# Nanobody substitutions against a Polaromonas LprI-like protein

The target was the lysozyme inhibitor LprI-like N-terminal domain-containing protein from a Polaromonas species.

Target sequence: MKYAMLVLALSAPLAFGQAECDRHCAQVETSAKFKEADAELNRVYKRLLSSLPQAQRSRLRVEQRRWVHDVRDASCTKRIETEWGRSCPTTWCLVAEEQCRASETVERTKQLEEIMVRGPR

Starting nanobody (VHH), numbered sequentially: EVQLVESGGGLVQPGGSLRLSCVGSGRTDIIFFMGWYRQAPGQEPEFLARIFSDGDTSYADSVKGRFTISRDLAKSTVYLQMDYLKPEDTAVYYCNAALRRTFTEAWGQGTQVTVSS

This is the structural model for those sequences.
């Protein structure tokens, strides 16, 4: 019976290690996806910055700092608080927050690439 | 609360294919992911695959390339396509879901898959 097998499995440290790796491995995978998106954003951002006149360069720096703080990091934290509650007792909400940050980062890269194609207004 | 019902299990020959389905009902709006585990007699449960609410997927190394998870959002249904089945894939297959807000996981009743000639 699977309930009887579950009770016997409580003495099986390998089962705990497998379950913990499942959540930890998801965190590692999601963190890697975010780091790659962030690196690509920084690459595109630096390329755009170097293509602009001084006044527009200063404006972009301010806008990018505000975007990182207000649009990416703060809004993803707020979204997770809204969707998961203010005090999440599971590591799955960390995965969800990092997924949010990665998605916002990819979208920002597209926005900056569009500016490079069309030119600044 | 979320209810999960698996179907599609059965007997298949080695090298064959099966497609499992998992239909979710109830508060499906709070599902963070749906996924598949399996358990053979005397073995610990094994993670196979999951699909997150944003559509991203993850697979165990043991099934990459043979198993594919997919979903139909309109039906609140997740599928596990299993190809090139081996006798070692014989197990009870369980659907599960992780839920936001309640911080719980829902589990289906399981469906038996038997790979034998």
């Amino acid at each position: 019976m699977k309930y009887a097998m579950l009770v016997l499995a409580l003495s099986a440290p390998l089962a705990f290690g497998q379950a913990e790796c499942d959540r930890h491995c998801a965190q590692v995978e999601t963190s890697a996806k975010f780091k790659e998106a962030d690196a690509e954003l920084n690459r595109v951002y630096k390329r755009l910055l170097s293509s602009l006149p001084q006044a527009q360069r200063s404006r972009l720096r301010v806008e990018q700092r505000r975007w990182v703080h207000d649009v990416r990091d703060a809004s993803c934290t707020k979204r997770i608080e809204t969707e998961w509650g203010r005090s999440c007792p599971t590591t799955w909400c960390l995965v969800a927050e990092e997924q949010c940050r990665a998605s916002e980062t990819v979208e920002r890269t597209k926005q900056l690439e569009e500016i490079m194609v069309r030119g600044p207004r | 609360e979320v209810q999960l019902v698996e179907s599609g299990g059965g007997l298949v020959q080695p090298g064959g294919s099966l497609r499992l389905s998992c239909v979710g009902s109830g508060r499906t709006d709070i599902i963070f992911f749906m996924g598949w585990y399996r358990q053979a007699p005397g073995q610990e449960p094994e993670f196979l695959a999951r699909i997150f609410s944003d559509g991203d997927t993850s697979y165990a190394d043991s099934v990459k390339g043979r198993f594919t998870i997919s979903r139909d959002l309109a039906k609140s249904t997740v599928y596990l396509q299993m190809d090139y089945l081996k006798p070692e894939d014989t197990a009870v297959y369980y659907c599960n879901a992780a839920l936001r807000r309640t911080f719980t996981e829902a589990w289906g009743q399981g469906t038996q898959v038997t790979v034998s000639s």

All structures and binding changes here were computed, reflecting how a model judged each variant's interface, and none was measured.

Trial 1. For p.Asp56Ser with p.Arg100Trp, predicted binding was much lower. Binder Asp56, in CDR2, had formed a salt bridge with target Lys33, while Arg100, in CDR3, had rested against target Glu83 and Trp84. The variant could not be placed reliably. Both substitutions removed a charge near an opposite one, which may have mattered, and the starting design remained the incumbent.

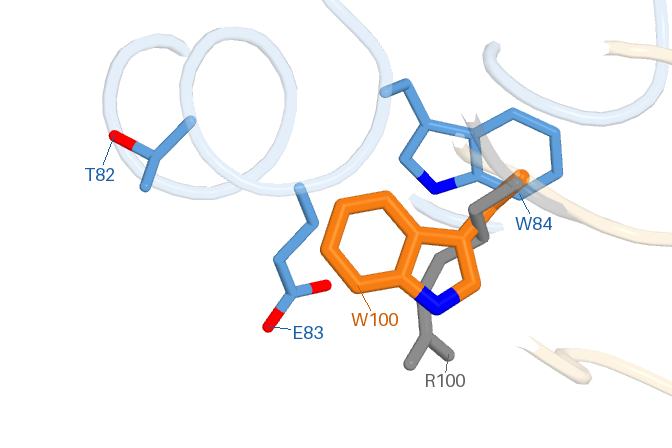
The p.Arg100Trp substitution beside target Glu83 and Trp84, with the old side chain gray, the new one orange and target residues blue. In every panel, a dashed line is a polar contact in that particular model; the text counts only contacts that most of the models share.

Trial 2. With p.Thr57Ile and p.Phe103Tyr, the binder likely ranked above the incumbent, and both were carried forward. In CDR3, Tyr103 kept phenylalanine's contacts with target Trp84, Cys88 and Pro89, reached Thr90 and hydrogen-bonded to the Trp84 backbone. CDR2 position 57 stayed marginal, brushing target Glu29 and now Lys33, and framework Phe47 lost contact with target Asp22. The added hydroxyl was a plausible source of the gain, though it was not tested alone.

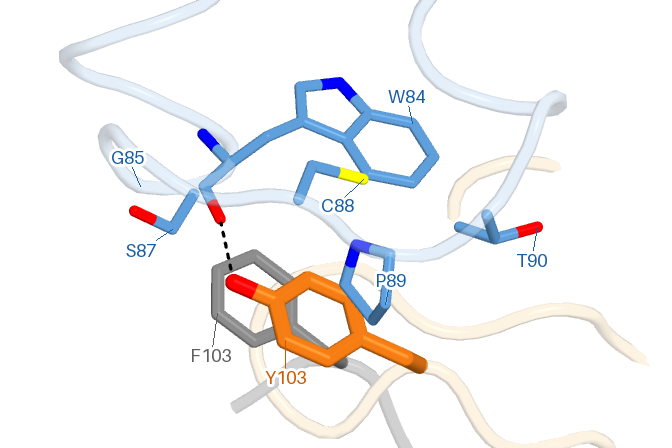
The p.Phe103Tyr substitution near target Trp84, Cys88, Pro89 and Thr90.

Trial 3. Once p.Phe32Tyr and p.Phe33Gly were introduced, the nanobody became a far weaker binder in the prediction. In CDR1, Phe32 had nestled among target Trp84, Trp92, Val95, Ala96 and Gln99, and Phe33 had leaned on Trp92. No dependable complex emerged. Putting a hydroxyl into a largely nonpolar site and deleting the neighboring ring could each have been costly.

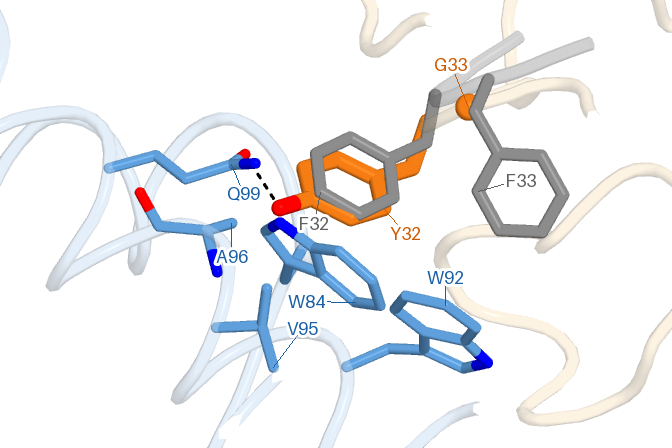
The p.Phe32Tyr and p.Phe33Gly substitutions with target Trp84, Trp92 and Val95.

Trial 4. For p.Phe32Ile with p.Tyr103Pro, modelled binding fell sharply, and the binder's position became uncertain. Isoleucine kept CDR1 position 32 hydrophobic but lacked the flat ring that had met target Trp84 and Trp92. Proline could not reproduce Tyr103's hydrogen bond to the target backbone and may also have bent CDR3.

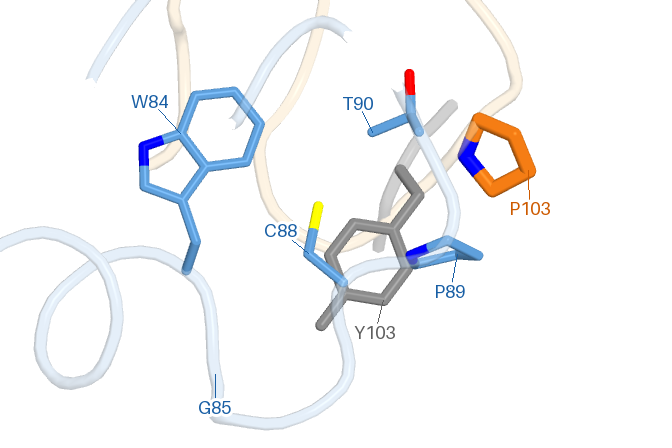
The p.Tyr103Pro substitution near target Trp84, Cys88 and Pro89.

Trial 5. With p.Arg50Leu and p.Asp56Tyr, the binder likely ranked far below the incumbent. Both CDR2 residues had made only light contact in the incumbent, Arg50 with target Asp22 and Trp92, and Asp56 with target Lys33 and Gln99. Such slight contacts did not readily explain why no convincing complex formed, although Arg50 had been salt-bridged to Asp22 in the starting design.

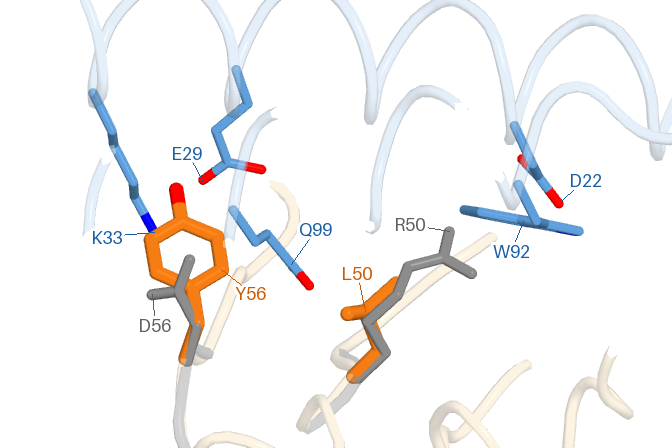
The p.Arg50Leu and p.Asp56Tyr substitutions with target Asp22, Lys33, Trp92 and Gln99.

Trial 6. Once p.Ser58Tyr and p.Arg100Ser were introduced, the nanobody was predicted to bind far more weakly, with no settled orientation. Ser58, in CDR2, had hydrogen-bonded to target Glu29, and tyrosine would hold its hydroxyl much farther out. Serine at binder position 100 was probably too short to cover target Glu83 and Trp84 as arginine had.

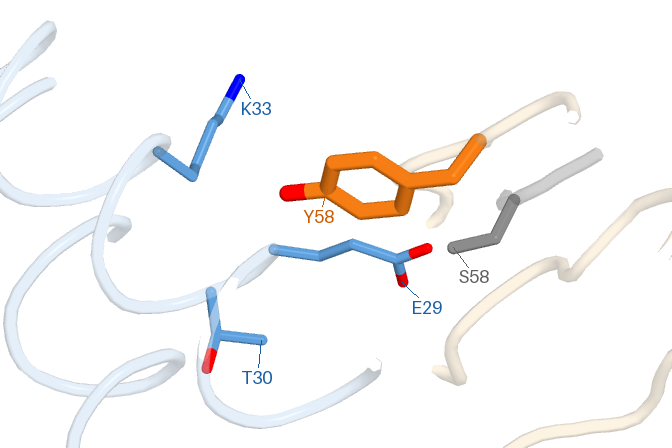
The p.Ser58Tyr substitution beside target Glu29, Thr30 and Lys33.

Trial 7. For p.Phe32Gly with p.Phe52Tyr, computed binding was much lower, and no trustworthy arrangement was found. Glycine removed the whole CDR1 side chain that had lain between the target's Trp84 and its Trp92 helix. The CDR2 change was milder, adding a hydroxyl to a ring that had rested on target Val95 and Gln99, so the emptied site seemed the likelier cause.

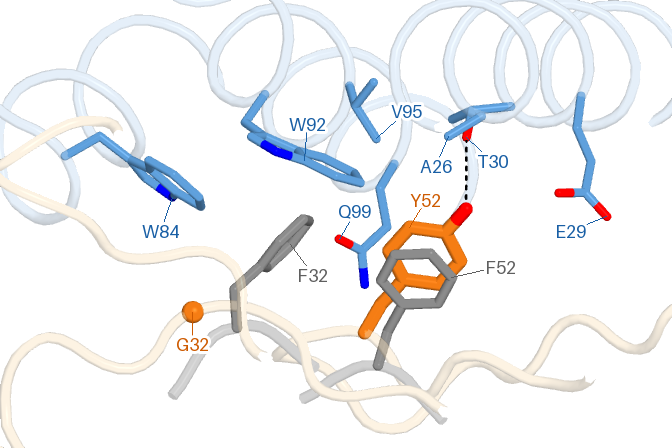
The p.Phe32Gly and p.Phe52Tyr substitutions with target Trp84, Trp92, Val95 and Gln99.

Trial 8. With p.Phe52Tyr and p.Asp56Trp, the binder likely ranked above the incumbent and replaced it. Tyr52 kept the contacts with target Val95 and Gln99. Where Asp56 had only grazed the target, the broad tryptophan ring lay against Glu29, Thr30 and Lys33, and may have helped by covering their aliphatic portions. The binder also shifted, bringing its Tyr37 and Trp107 onto target Phe16. Since Tyr52 was tolerated here, the loss in trial 7 pointed more firmly to p.Phe32Gly.

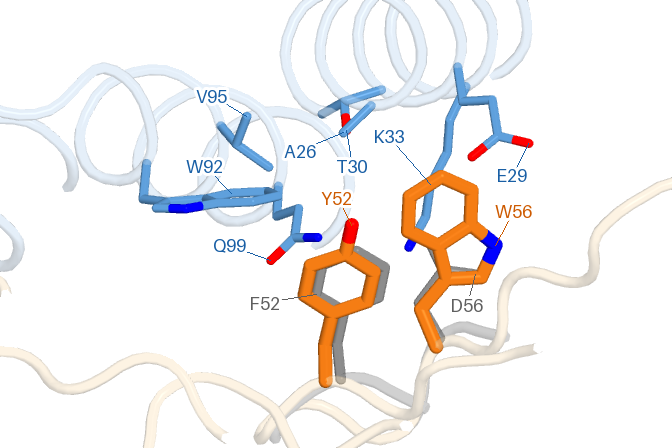
The p.Phe52Tyr and p.Asp56Trp substitutions with target Glu29, Thr30, Lys33, Val95 and Gln99.

Trial 9. Once p.Arg50Pro and p.Tyr103Met were introduced, the nanobody became a much weaker predicted binder that could not be docked with confidence. In the incumbent, Arg50 had formed a salt bridge with target Asp22. Proline removed that charge and may have distorted the binder's strand, while methionine lacked the hydroxyl that had bonded to the backbone of target Trp84.

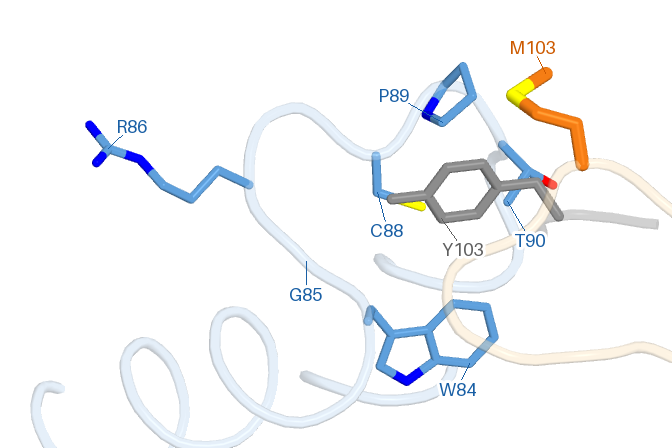
The p.Tyr103Met substitution near target Trp84, Cys88, Pro89 and Thr90.

Trial 10. For p.Arg100Ile with p.Tyr103Leu, expected binding dropped steeply, leaving no credible complex. Binder Arg100 had lain along target Glu83 and Trp84 and formed a salt bridge with Glu83. Two aliphatic side chains could supply neither that bridge nor Tyr103's hydrogen bond, suggesting that hydrophobic contact alone was not enough for this part of CDR3.

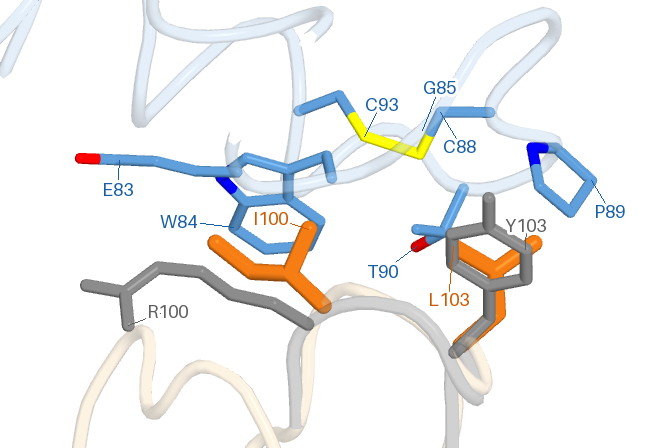
The p.Arg100Ile and p.Tyr103Leu substitutions with target Glu83, Trp84 and Pro89.

Trial 11. With p.Phe32Trp and p.Glu105Gly, the binder likely ranked far below the incumbent, and its placement was unresolved. Tryptophan kept CDR1 position 32 aromatic but may have been too bulky for the site. In CDR3, glycine gave up Glu105's salt bridge to target Arg23 and its hydrogen bond to target Trp92. Either change could have been responsible.

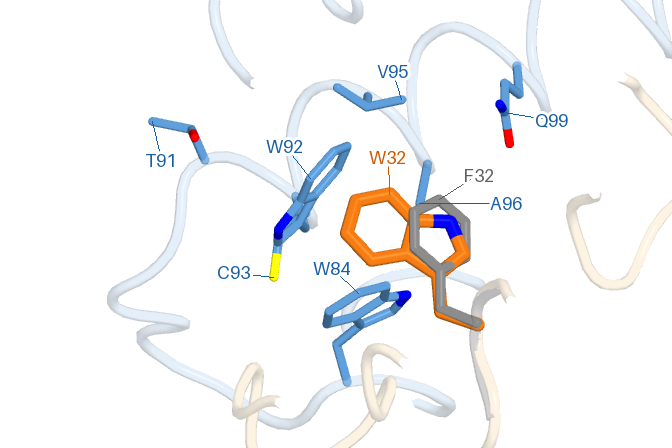
The p.Phe32Trp substitution among target Trp84, Trp92, Val95, Ala96 and Gln99.

Trial 12. Once p.Tyr52Val and p.Glu105Lys were introduced, the nanobody became a far weaker binder in the model. It settled in a shifted position, with Val52 against target Trp84 and Trp92 instead of Val95 and Gln99. Lys105 lost the glutamate's bonds to target Arg23 and Trp92 and sat near target Arg79, a probable repulsion. Binder Tyr37, Arg101 and Tyr103 also lost contact with target Phe16, Trp84 and Cys88, respectively.

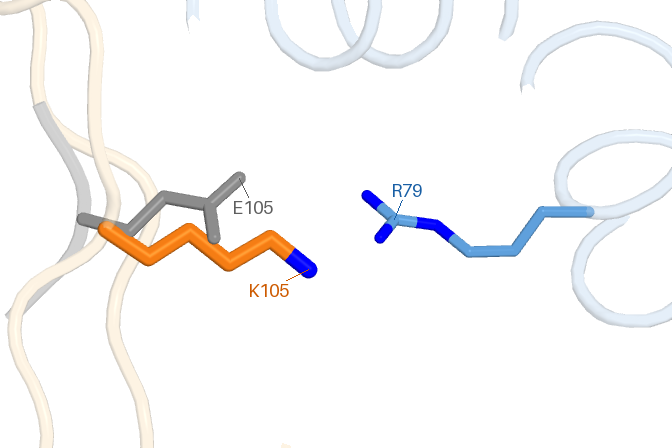
The p.Glu105Lys substitution near target Arg79.

Trial 13. For p.Asn96Glu with p.Arg101Leu, both in CDR3, predicted binding was about steady, and the incumbent was retained. Asn96 had made no consistent contact, whereas Glu96 put a negative charge near target Asp22. Leu101 still touched target Trp84 but lost arginine's hydrogen bond to the Thr82 backbone, and the binder's contacts with target Phe16 disappeared. These apparent costs did not account for the level result.

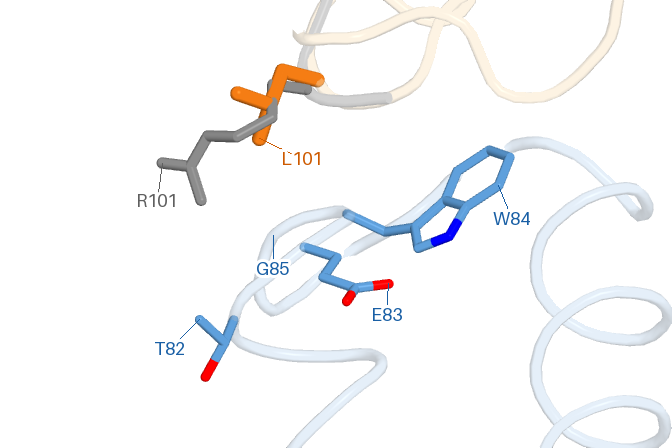
The p.Arg101Leu substitution beside target Thr82, Glu83 and Trp84.

Trial 14. With p.Arg50Tyr and p.Tyr52His, the binder likely ranked far below the incumbent, with no well-defined fit. Tyr50 could not replace the salt bridge to target Asp22, and His52 offered a smaller, more polar ring to target Val95 and Gln99. As with leucine and proline at binder position 50, loss of the positive charge was a plausible cause.

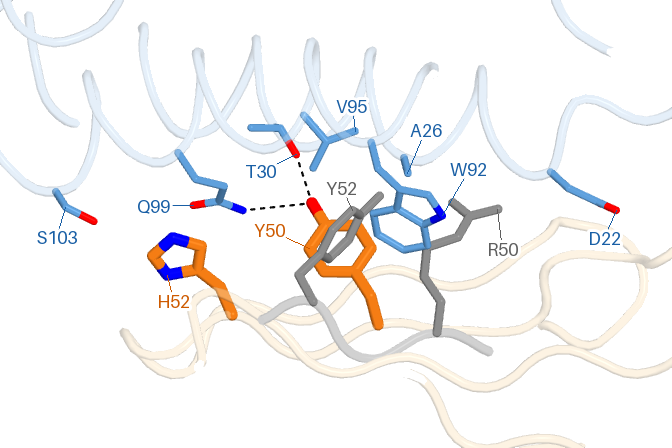
The p.Arg50Tyr and p.Tyr52His substitutions with target Asp22, Trp92, Val95 and Gln99.

Trial 15. Once p.Phe32Lys and p.Ser58Asp were introduced, the nanobody was expected to bind much more weakly, and the model found no firm placement for it. Lysine would have put a charge into the mostly nonpolar site by target Trp84, Trp92 and Val95. Aspartate replaced a hydrogen-bond donor to target Glu29 with a negative charge that would be expected to repel it.

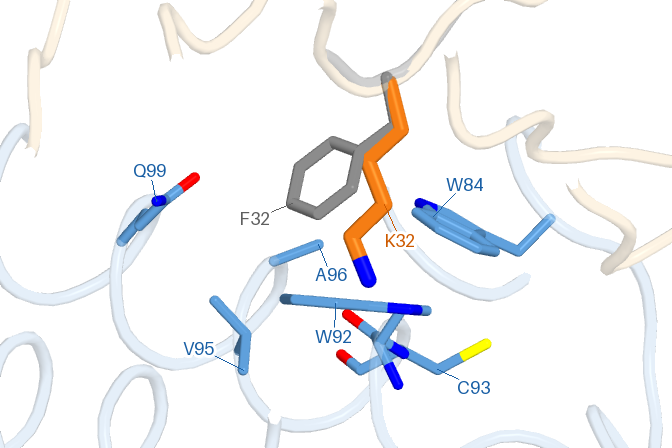
The p.Phe32Lys substitution among target Trp84, Trp92, Val95 and Ala96.

Trial 16. For p.Asp54Asn with p.Tyr103Gln, predicted binding was higher, and both were kept. In CDR2, Asn54 hydrogen-bonded to target Gln99, which aspartate had only skimmed. Gln103 gave up packing against target Cys88 and Thr90 but stayed against Trp84 and Pro89, and bonded to the backbones of both Trp84 and Ser87. The binder shifted, losing its contacts with target Phe16 and Arg101's packing against target Trp84. The new amide hydrogen bonds may have outweighed those losses, though neither substitution was isolated.

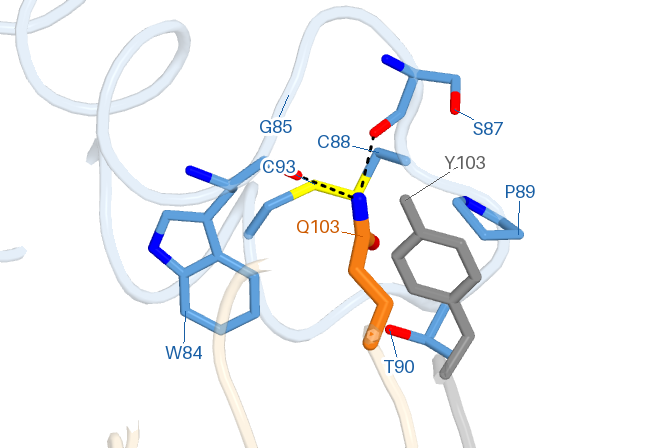
The p.Tyr103Gln substitution near target Trp84, Ser87 and Pro89.

The trial 16 design was the best overall, carrying p.Phe52Tyr, p.Asp54Asn, p.Asp56Trp, p.Thr57Ile and p.Phe103Gln relative to the start. It was predicted to bind far better than the starting nanobody, although its modelled interface was only moderately confident.

Final sequence: EVQLVESGGGLVQPGGSLRLSCVGSGRTDIIFFMGWYRQAPGQEPEFLARIYSNGWISYADSVKGRFTISRDLAKSTVYLQMDYLKPEDTAVYYCNAALRRTQTEAWGQGTQVTVSS

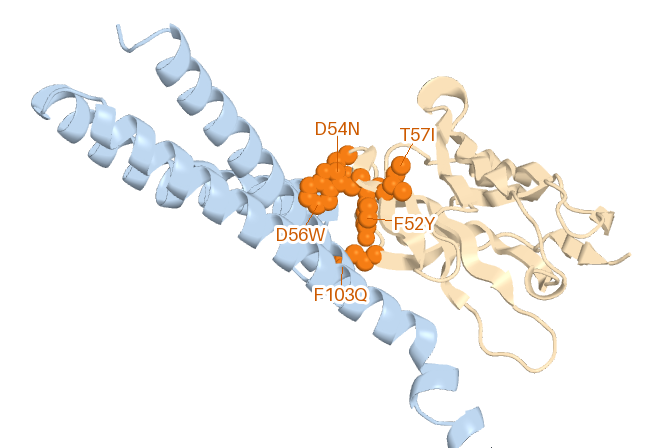
The final complex, with the target pale blue, the binder pale orange and side chains that differ from the start as orange spheres.

Substitutions were always paired, so preferences at single positions remained inferences. The predictions favored a hydrophobic center, with binder Phe32 among target Trp84, Trp92, Val95, Ala96 and Gln99, and binder Phe33 and Ala98 against Trp92. Every variant that replaced Phe32 fared much worse, even those that kept an aromatic ring.

Around that center, the predictions favored complementary polar side chains: binder Arg50 and Tyr37 facing target Asp22, Ser58 bonding to target Glu29, Arg100 along target Glu83 and Trp84, and Glu105 bonding to target Trp92. At position 103 they favored a side chain able to hydrogen-bond to the backbone of the target's Trp84 loop, as tyrosine and glutamine did. In CDR2 they favored phenylalanine or tyrosine at 52, asparagine at 54 and tryptophan at 56, which finally lay against target Lys33, Gln99 and Ala102. Aromaticity at 56 was no guarantee, since the variant with tyrosine there ranked poorly.

The predictions argued against changing Phe32, removing the charges at binder positions 50, 100 and 105, putting a bulky or acidic residue at 58, or making 103 purely aliphatic. Contact with target Phe16 appeared dispensable.